# A nanobody against the 24 kD subunit of NADH:ubiquinone oxidoreductase

A phenylalanine in a loop, just past the end of a strand, is the most distinctive residue of this site on the NADH:ubiquinone oxidoreductase 24 kD subunit from Desulfomonile tiedjei.

Target sequence: MRVITVCVGSACHLKGSHEIIDYFKKAIKDARLDSEVELKGTFCMDKCTEGVNILIDEDPFHASSVDDAHQIFQTEILQKRK

Starting nanobody: QVQLQESGGGLVQAGGSLRLSCAASGTIYNIDSDGWYRQAPGKERELVAGINSDGRTVYADSVKGRFTISRDNAKNTVYLQMNSLKPEDTAVYYCAVIVYPDYSKTEMELYWGQGTQVTVSS

This is the structural model for those sequences.
């Protein structure tokens, strides 16, 4: 079981985190990973000068856009599921 | 759908206290995490306090030591105890919840309350 955690944090990232969560929901379903990947949200204090905080298991990432979230999903989830 | 009903807002003098409540109802499956945000006129909505699934809490620096978030799982209700209130705490306060319908590991949802006004006079 892999875990994606998205920070639902400060106002400057609130819309961005929602869009990234929606992206991950669709990406997991499209890849048929529903039984292998858990998607979680968490409330955290973040910084407006950084992208949305994301954890893949325990590894930290930042995404400033859905395109960044797509790249993270490709490299950390899809390319590593073998 | 989840419905969130906030209560406990109002007018209070500086130094006073209020307790906000946010009751969740409707087609609730599993509330995982709860948060309180606030928005003052002309400002962006900001996270004030959160209580996450592991029981850990987070607080904005401006409210640490004065505000306490807590949860009553039996009532599906989250509280924000606000002590030593200051005029700068004046805002509309919104609760937010993270929910997993059908216990799905991939179907995380975020819901918002309607907001409750808190006004702190000097």
């Amino acid at each position: 079981m892999r875990v994606i955690t998205v920070c639902v944090g400060s106002a400057c990232h609130l819309k961005g985190s929602h869009e990234i969560i929606d992206y991950f929901k669709k990406a997991i379903k499209d890849a048929r990973l529903d039984s292998e990947v858990e998607l979680k949200g968490t409330f955290c204090m973040d910084k407006c000068t950084e992208g949305v905080n994301i954890l893949i298991d325990e590894d930290p990432f930042h995404a400033s856009s859905v395109d960044d979230a797509h790249q993270i999903f490709q490299t950390e989830i899809l390319q590593k599921r073998k | 759908q989840v419905q969130l009903q906030e209560s406990g807002g109002g007018l209070v003098q500086a130094g006073g206290s209020l307790r906000l409540s946010c009751a969740a109802s409707g087609t609730i499956y599993n509330i995982d995490s709860d948060g309180w945000y606030r928005q003052a006129p002309g400002k962006e909505r900001e996270l004030v306090a959160g209580i996450n699934s592991d029981g850990r809490t987070v607080y904005a620096d401006s409210v640490k030591g004065r505000f306490t978030i807590s949860r009553d799982n039996a009532k599906n209700t989250v509280y924000l105890q606000m002590n030593s209130l200051k005029p700068e705490d004046t805002a509309v306060y919104y609760c937010a919840v993270i929910v997993y319908p059908d216990y799905s590991k991939t179907e995380m949802e975020l819901y918002w309350g309607q907001g409750t006004q808190v006004t702190v006079s000097s």

Numbering runs sequentially along each chain, without an antibody scheme. That phenylalanine, target Phe43, was initially surrounded by binder Ser33, Tyr37, Leu47, Asn52, Val58, Ile98 and Leu110, while CDR3 followed the target strand from Glu38 to Thr42. Every structure and outcome here was computed, and none was measured. Each trial applied its swaps to the running best.

## Trial 1: T106H

T106H came out level with the starting design in the prediction. In CDR3, Thr106 had rested against target Ile28 and Asp34, whereas histidine only grazed target Leu39. The threonine's packing therefore seemed dispensable, but the swap offered no gain and was dropped.

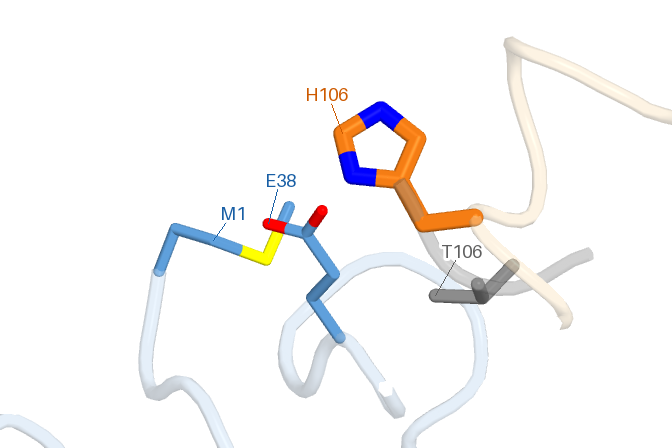
T106H near target Met1 and Glu38, with the old binder laid onto the new pose (old side chain gray, new one orange, target residues blue). Each close-up shows one of several predicted models, with close polar atoms joined by dashes; some don't hold up in repeat predictions, and the text doesn't count them.

## Trial 2: G50Q, I98A and M108D

Together, G50Q, I98A and M108D came out far behind in the prediction, with no reliable placement of the binder. Gly50 in CDR2 had lain beside target Phe43, Ile98 had covered target Gly41 through Phe43, and Met108 had reached target Ile21. Crowding, lost packing and a charge against a nonpolar surface were all plausible causes, but could not be separated.

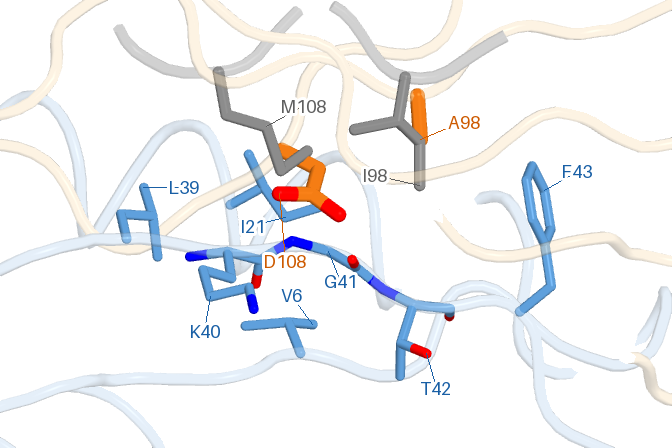
M108D and I98A laid onto the earlier pose, with target Val6, Ile21 and Leu39 through Phe43.

## Trial 3: N52S, I98L and K105R

The combination of N52S, I98L and K105R came out ahead in the prediction and became the running best. In CDR3, Leu98 kept the isoleucine's contacts and added target Val8. Arg105 retained the packing on target Glu38 and the backbone pairing with Leu39, and also reached Met1. In CDR2, Ser52 gave up hydrogen bonds to target Thr42 and Phe43, while binder Asp32 and Ser33 gained bonds to the backbone of target Gly41. The binder may have settled better along the strand, though no single swap could take the credit.

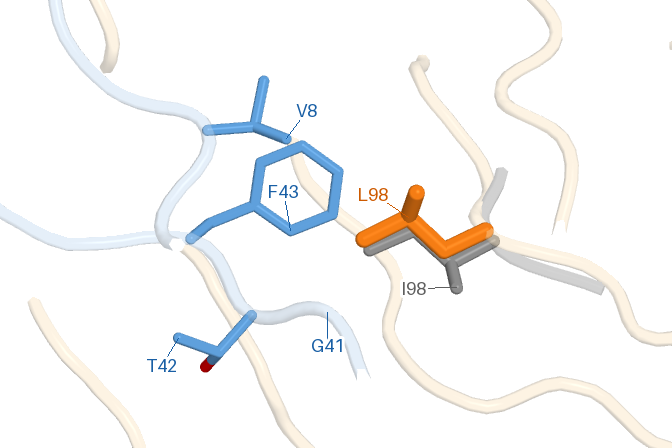
I98L with target Val8, Gly41, Thr42 and Phe43.

## Trial 4: Y100F

With Y100F, the design came out behind in the prediction. In the running best, Tyr100 of CDR3 hydrogen-bonded to the backbone of target Leu39. Phenylalanine, lacking the hydroxyl, merely leaned on that residue, and binder Tyr37 also lost touch with target Leu14. The strand's backbone apparently preferred a polar partner here.

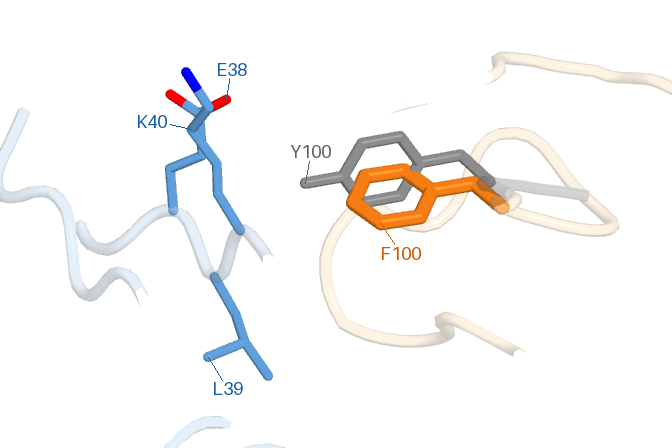
Y100F with target Glu38, Leu39 and Lys40.

## Trial 5: D32N, Y59V and R105Y

D32N, Y59V and R105Y left the prediction about even and were not kept. Asn32 preserved the bond to the backbone of target Gly41, and position 59 still only brushed target Met45. Tyr105 lost target Met1 but held on to Glu38 and the pairing with Leu39. That pairing uses only main-chain atoms, which may explain why it survived with lysine, arginine and tyrosine alike.

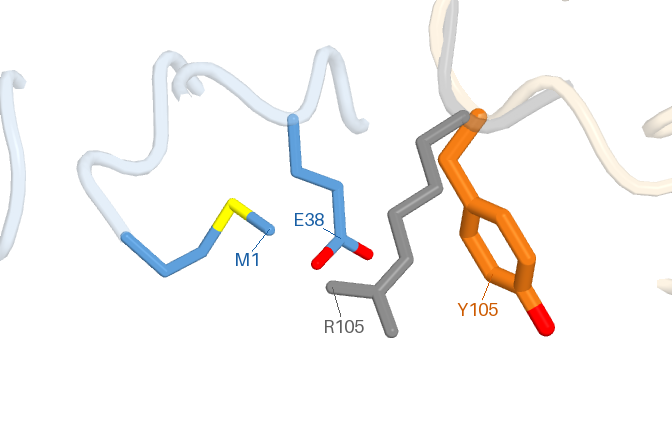
R105Y with target Met1 and Glu38.

## Trial 6: G35W

G35W fell far behind in the prediction, and no trustworthy complex emerged. Gly35 in CDR1 had sat just within reach of target Phe43. An indole there probably filled the space that the target's ring needed.

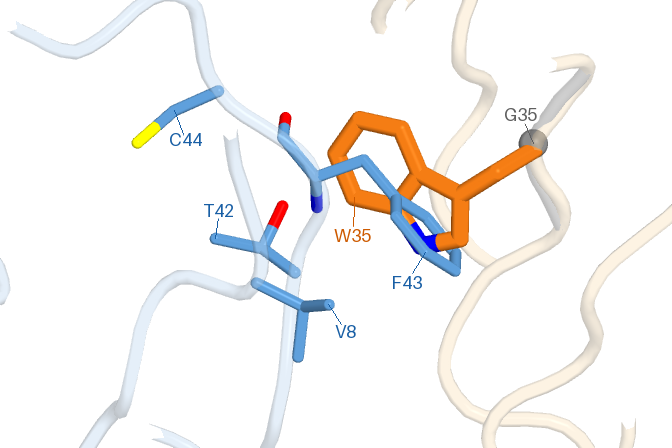
G35W laid onto the earlier pose, with target Val8, Thr42, Phe43 and Cys44.

## Trial 7: S33L, L98F and Y100T

The prediction put S33L, L98F and Y100T far behind the running best. Leu33 spread over target Gly41 through Phe43, but neither it nor binder Asp32 bonded to the Gly41 backbone. Phe98 kept target Val8 and Phe43 while losing Gly41 and Thr42, and the short Thr100 made no lasting contact. The loss of hydrogen bonds along the strand was a likely shared cost.

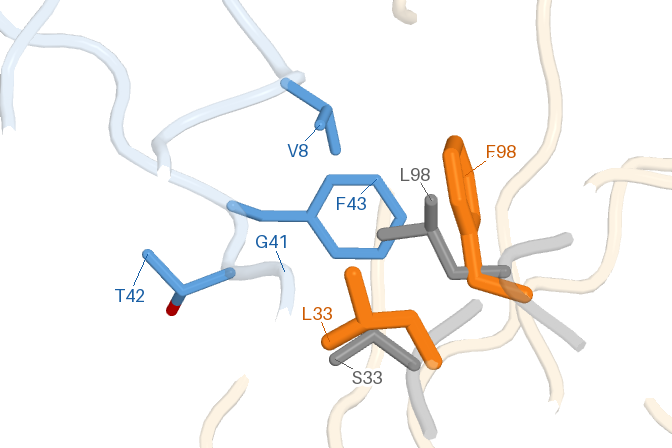
L98F and S33L with target Val8, Gly41, Thr42 and Phe43.

## Trial 8: S33D

S33D came out behind in the prediction. The aspartate in CDR1 found hydrogen bonds to target Thr42 and the Phe43 backbone. However, binder positions 32 and 33 both lost their bonds to target Gly41, and Asp32 left target Lys40. The new bonds apparently did not repay the cost of fitting a larger, charged group beside the ring.

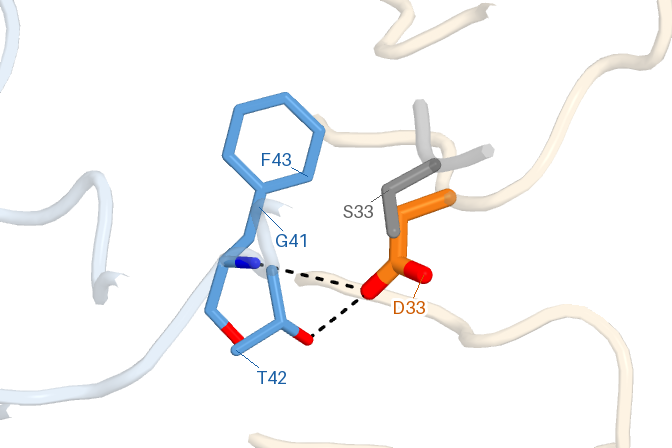
S33D with target Gly41, Thr42 and Phe43.

## Trial 9: G50M, L98P and L110I

The variant with G50M, L98P and L110I ended far behind in the prediction and had no dependable pose. All three positions had bordered target Phe43. Methionine may have crowded the ring, proline may have distorted CDR3 while removing the leucine's packing, and isoleucine changed the shape of another neighbour. Their separate effects remained unknown.

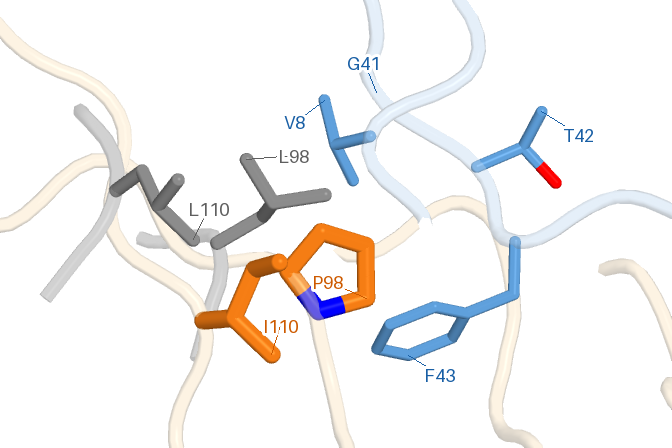
L98P and L110I with target Val8, Gly41, Thr42 and Phe43.

## Trial 10: S33Q, D34F and M108Q

S33Q, D34F and M108Q together came out far behind in the prediction. Like aspartate, Gln33 bonded to target Thr42 and Phe43 while CDR1 lost its bonds to Gly41. Binder Phe34 hardly met the target. Gln108 gained a bond to the target Gly41 backbone but surrendered Ile21 and Lys25 on the helix. Once more, new polar contacts did not seem to replace those displaced.

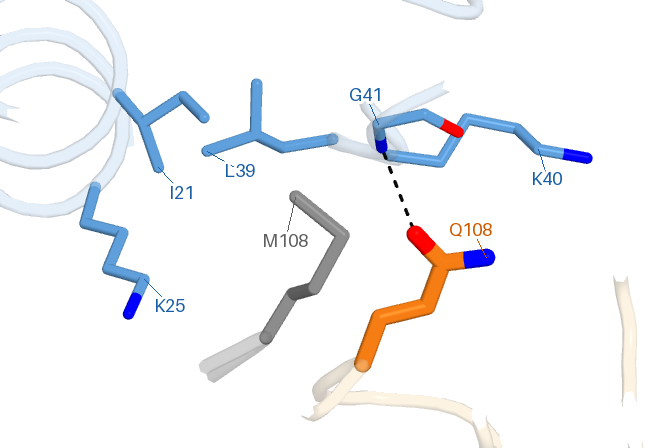
M108Q with target Ile21, Lys25, Leu39, Lys40 and Gly41.

## Trial 11: Y59F

Y59F made no real difference in the prediction and was set aside. Either ring at this CDR2 position only skimmed target Met45, so the hydroxyl seemed to have little to do at the interface.

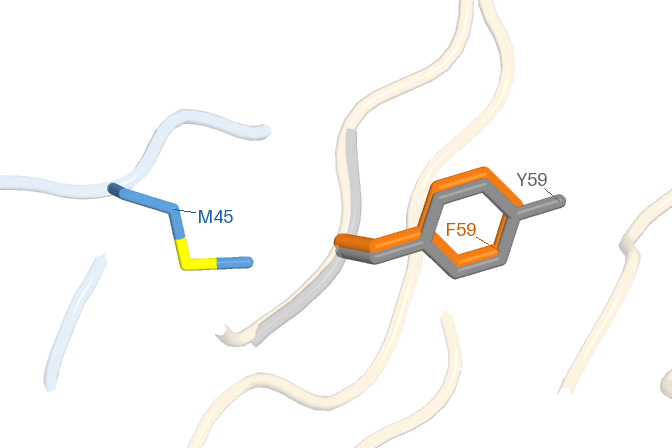
Y59F with target Met45.

## Trial 12: S52N

The reversion S52N came out level in the prediction, so serine stayed. Asparagine recovered its bonds to target Thr42 and the Phe43 backbone, while binder Leu98 lost target Val8 and Thr42. These changes may have cancelled out. The tie suggested that the gain in trial 3 owed more to I98L, K105R or both.

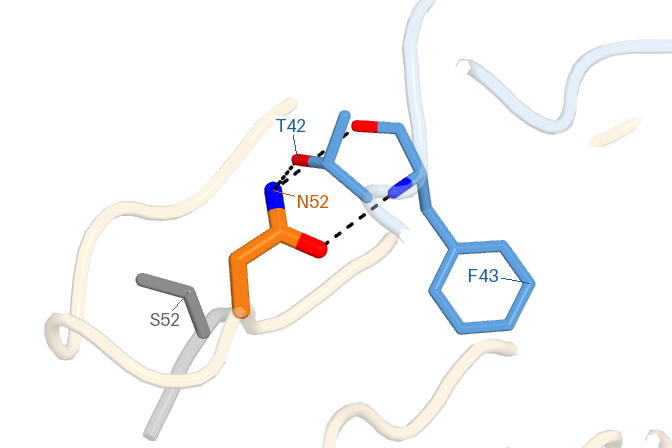
S52N with target Thr42 and Phe43.

## Trial 13: E107H

E107H moved the design ahead in the prediction and was carried forward. Both side chains at this CDR3 position made only glancing contact with target Lys25, and some packing was lost elsewhere, including that of binder Leu110 on target Phe43. The contacts did not explain the gain.

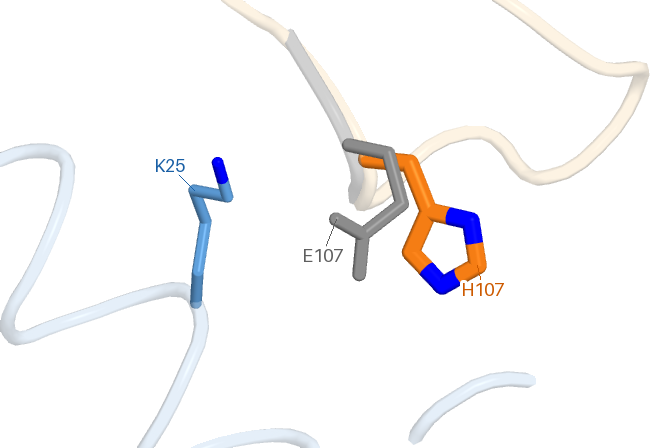
E107H with target Lys25.

## Trial 14: S104D

With S104D, the design landed far behind in the prediction. Ser104 in CDR3 had made no persistent contact, but aspartate placed a negative charge near the target's Asp34. Binder Tyr100 also lost its bond to target Leu39. Repulsion between the carboxylates probably unsettled the loop.

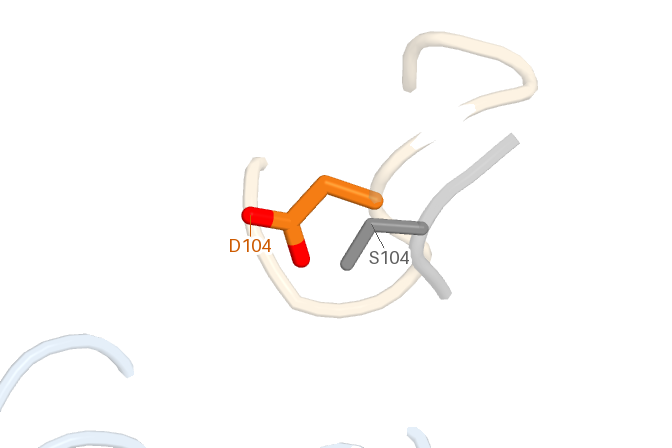
S104D, with no target residue close enough to be drawn.

## Trial 15: D34L

D34L, in the binder's CDR1, finished even in the prediction and was not adopted. Leucine, like aspartate, scarcely reached target Phe43. Tolerance of such different chemistry suggested that this side chain contributed little to the interface.

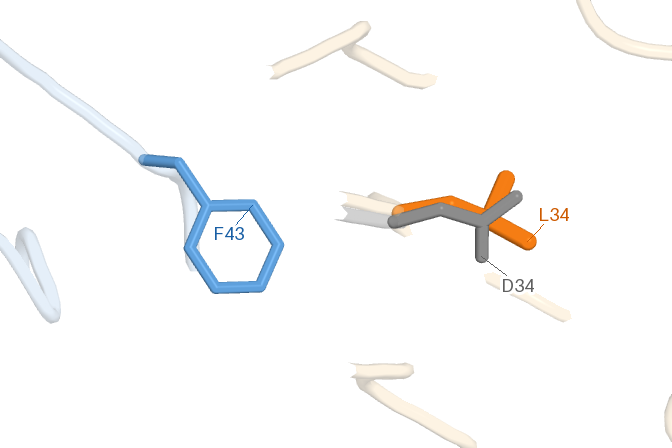
D34L with target Phe43.

## Trial 16: M108I

M108I came out ahead in the prediction and joined the running best. The bond from this CDR3 residue's backbone to target Lys25 persisted, as did its packing on Lys40. Isoleucine exchanged the methionine's contacts with target Ile21 and Gly41 for packing on Leu39. A branched, less flexible hydrophobic side chain may have sat more comfortably against the strand.

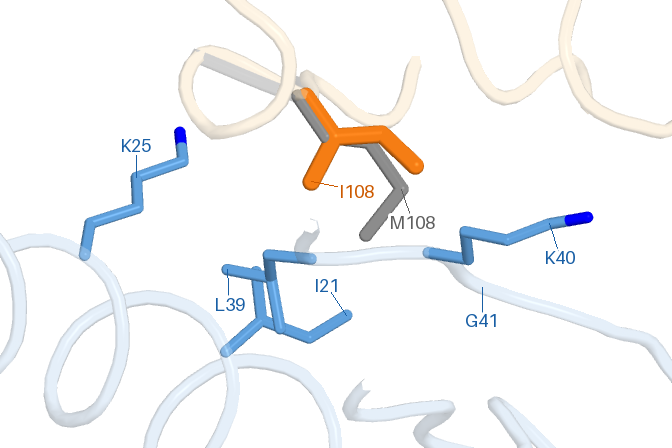
M108I with target Ile21, Lys25, Leu39, Lys40 and Gly41.

## Trial 17: S33L

On its own, S33L came out far behind in the prediction. Serine had touched only target Phe43 in the running best, and leucine added Gly41 and Thr42. However, binder Tyr37 lost its packing on the ring and moved its hydrogen bond from target Gly9 to Val8, while binder Leu47 left target Cys44. Extra bulk in CDR1 seemed to disturb the way the framework met the target.

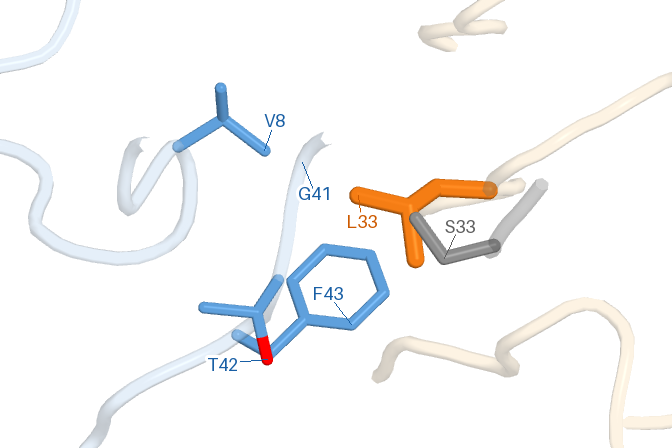
S33L with target Val8, Gly41, Thr42 and Phe43.

## The design with N52S, I98L, K105R, E107H and M108I

The overall best carried the swaps from trials 3, 13 and 16. It came out far ahead of the start in the prediction, with a confidently modelled interface.

Final sequence: QVQLQESGGGLVQAGGSLRLSCAASGTIYNIDSDGWYRQAPGKERELVAGISSDGRTVYADSVKGRFTISRDNAKNTVYLQMNSLKPEDTAVYYCAVLVYPDYSRTHIELYWGQGTQVTVSS

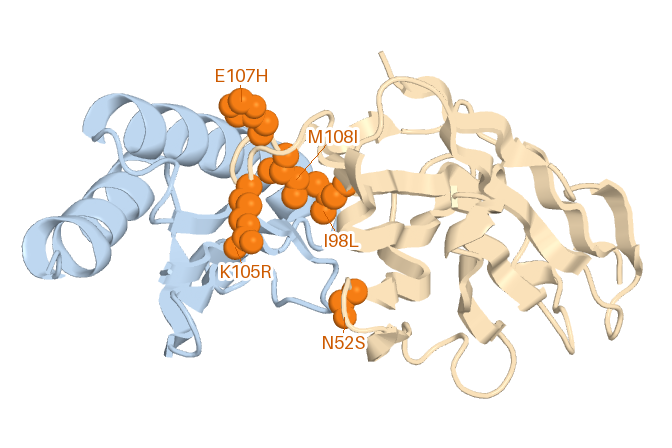
The whole final complex, with the target pale blue, the binder pale orange and the side chains that differ from the start as orange spheres.

## What this target wants from a binder

The predictions favored a largely hydrophobic socket for target Phe43, formed by binder Tyr37, Leu47, Ala96 and Leu98, with a small serine at 33. Every larger residue tried at 33 fell behind, alone or in combination. Glycine was preferred to tryptophan at 35, and bulk also looked risky at 50, although that position was only changed alongside others. Beside the socket, binder Tyr37 and Trp112 covered target Leu14.

Along the target strand, the predictions favored partners for the backbone: binder Asp32 at Gly41, and the Tyr100 hydroxyl and the main chain of residue 105 at Leu39. They preferred isoleucine to methionine at binder position 108 and, for unclear reasons, histidine to glutamate at 107. Binder positions 34, 52, 59 and 106 tolerated the single swaps tried. For predicted binding, the things to avoid were crowding target Phe43, removing the binder's Tyr100 hydroxyl, and placing an acid at binder position 104, near target Asp34.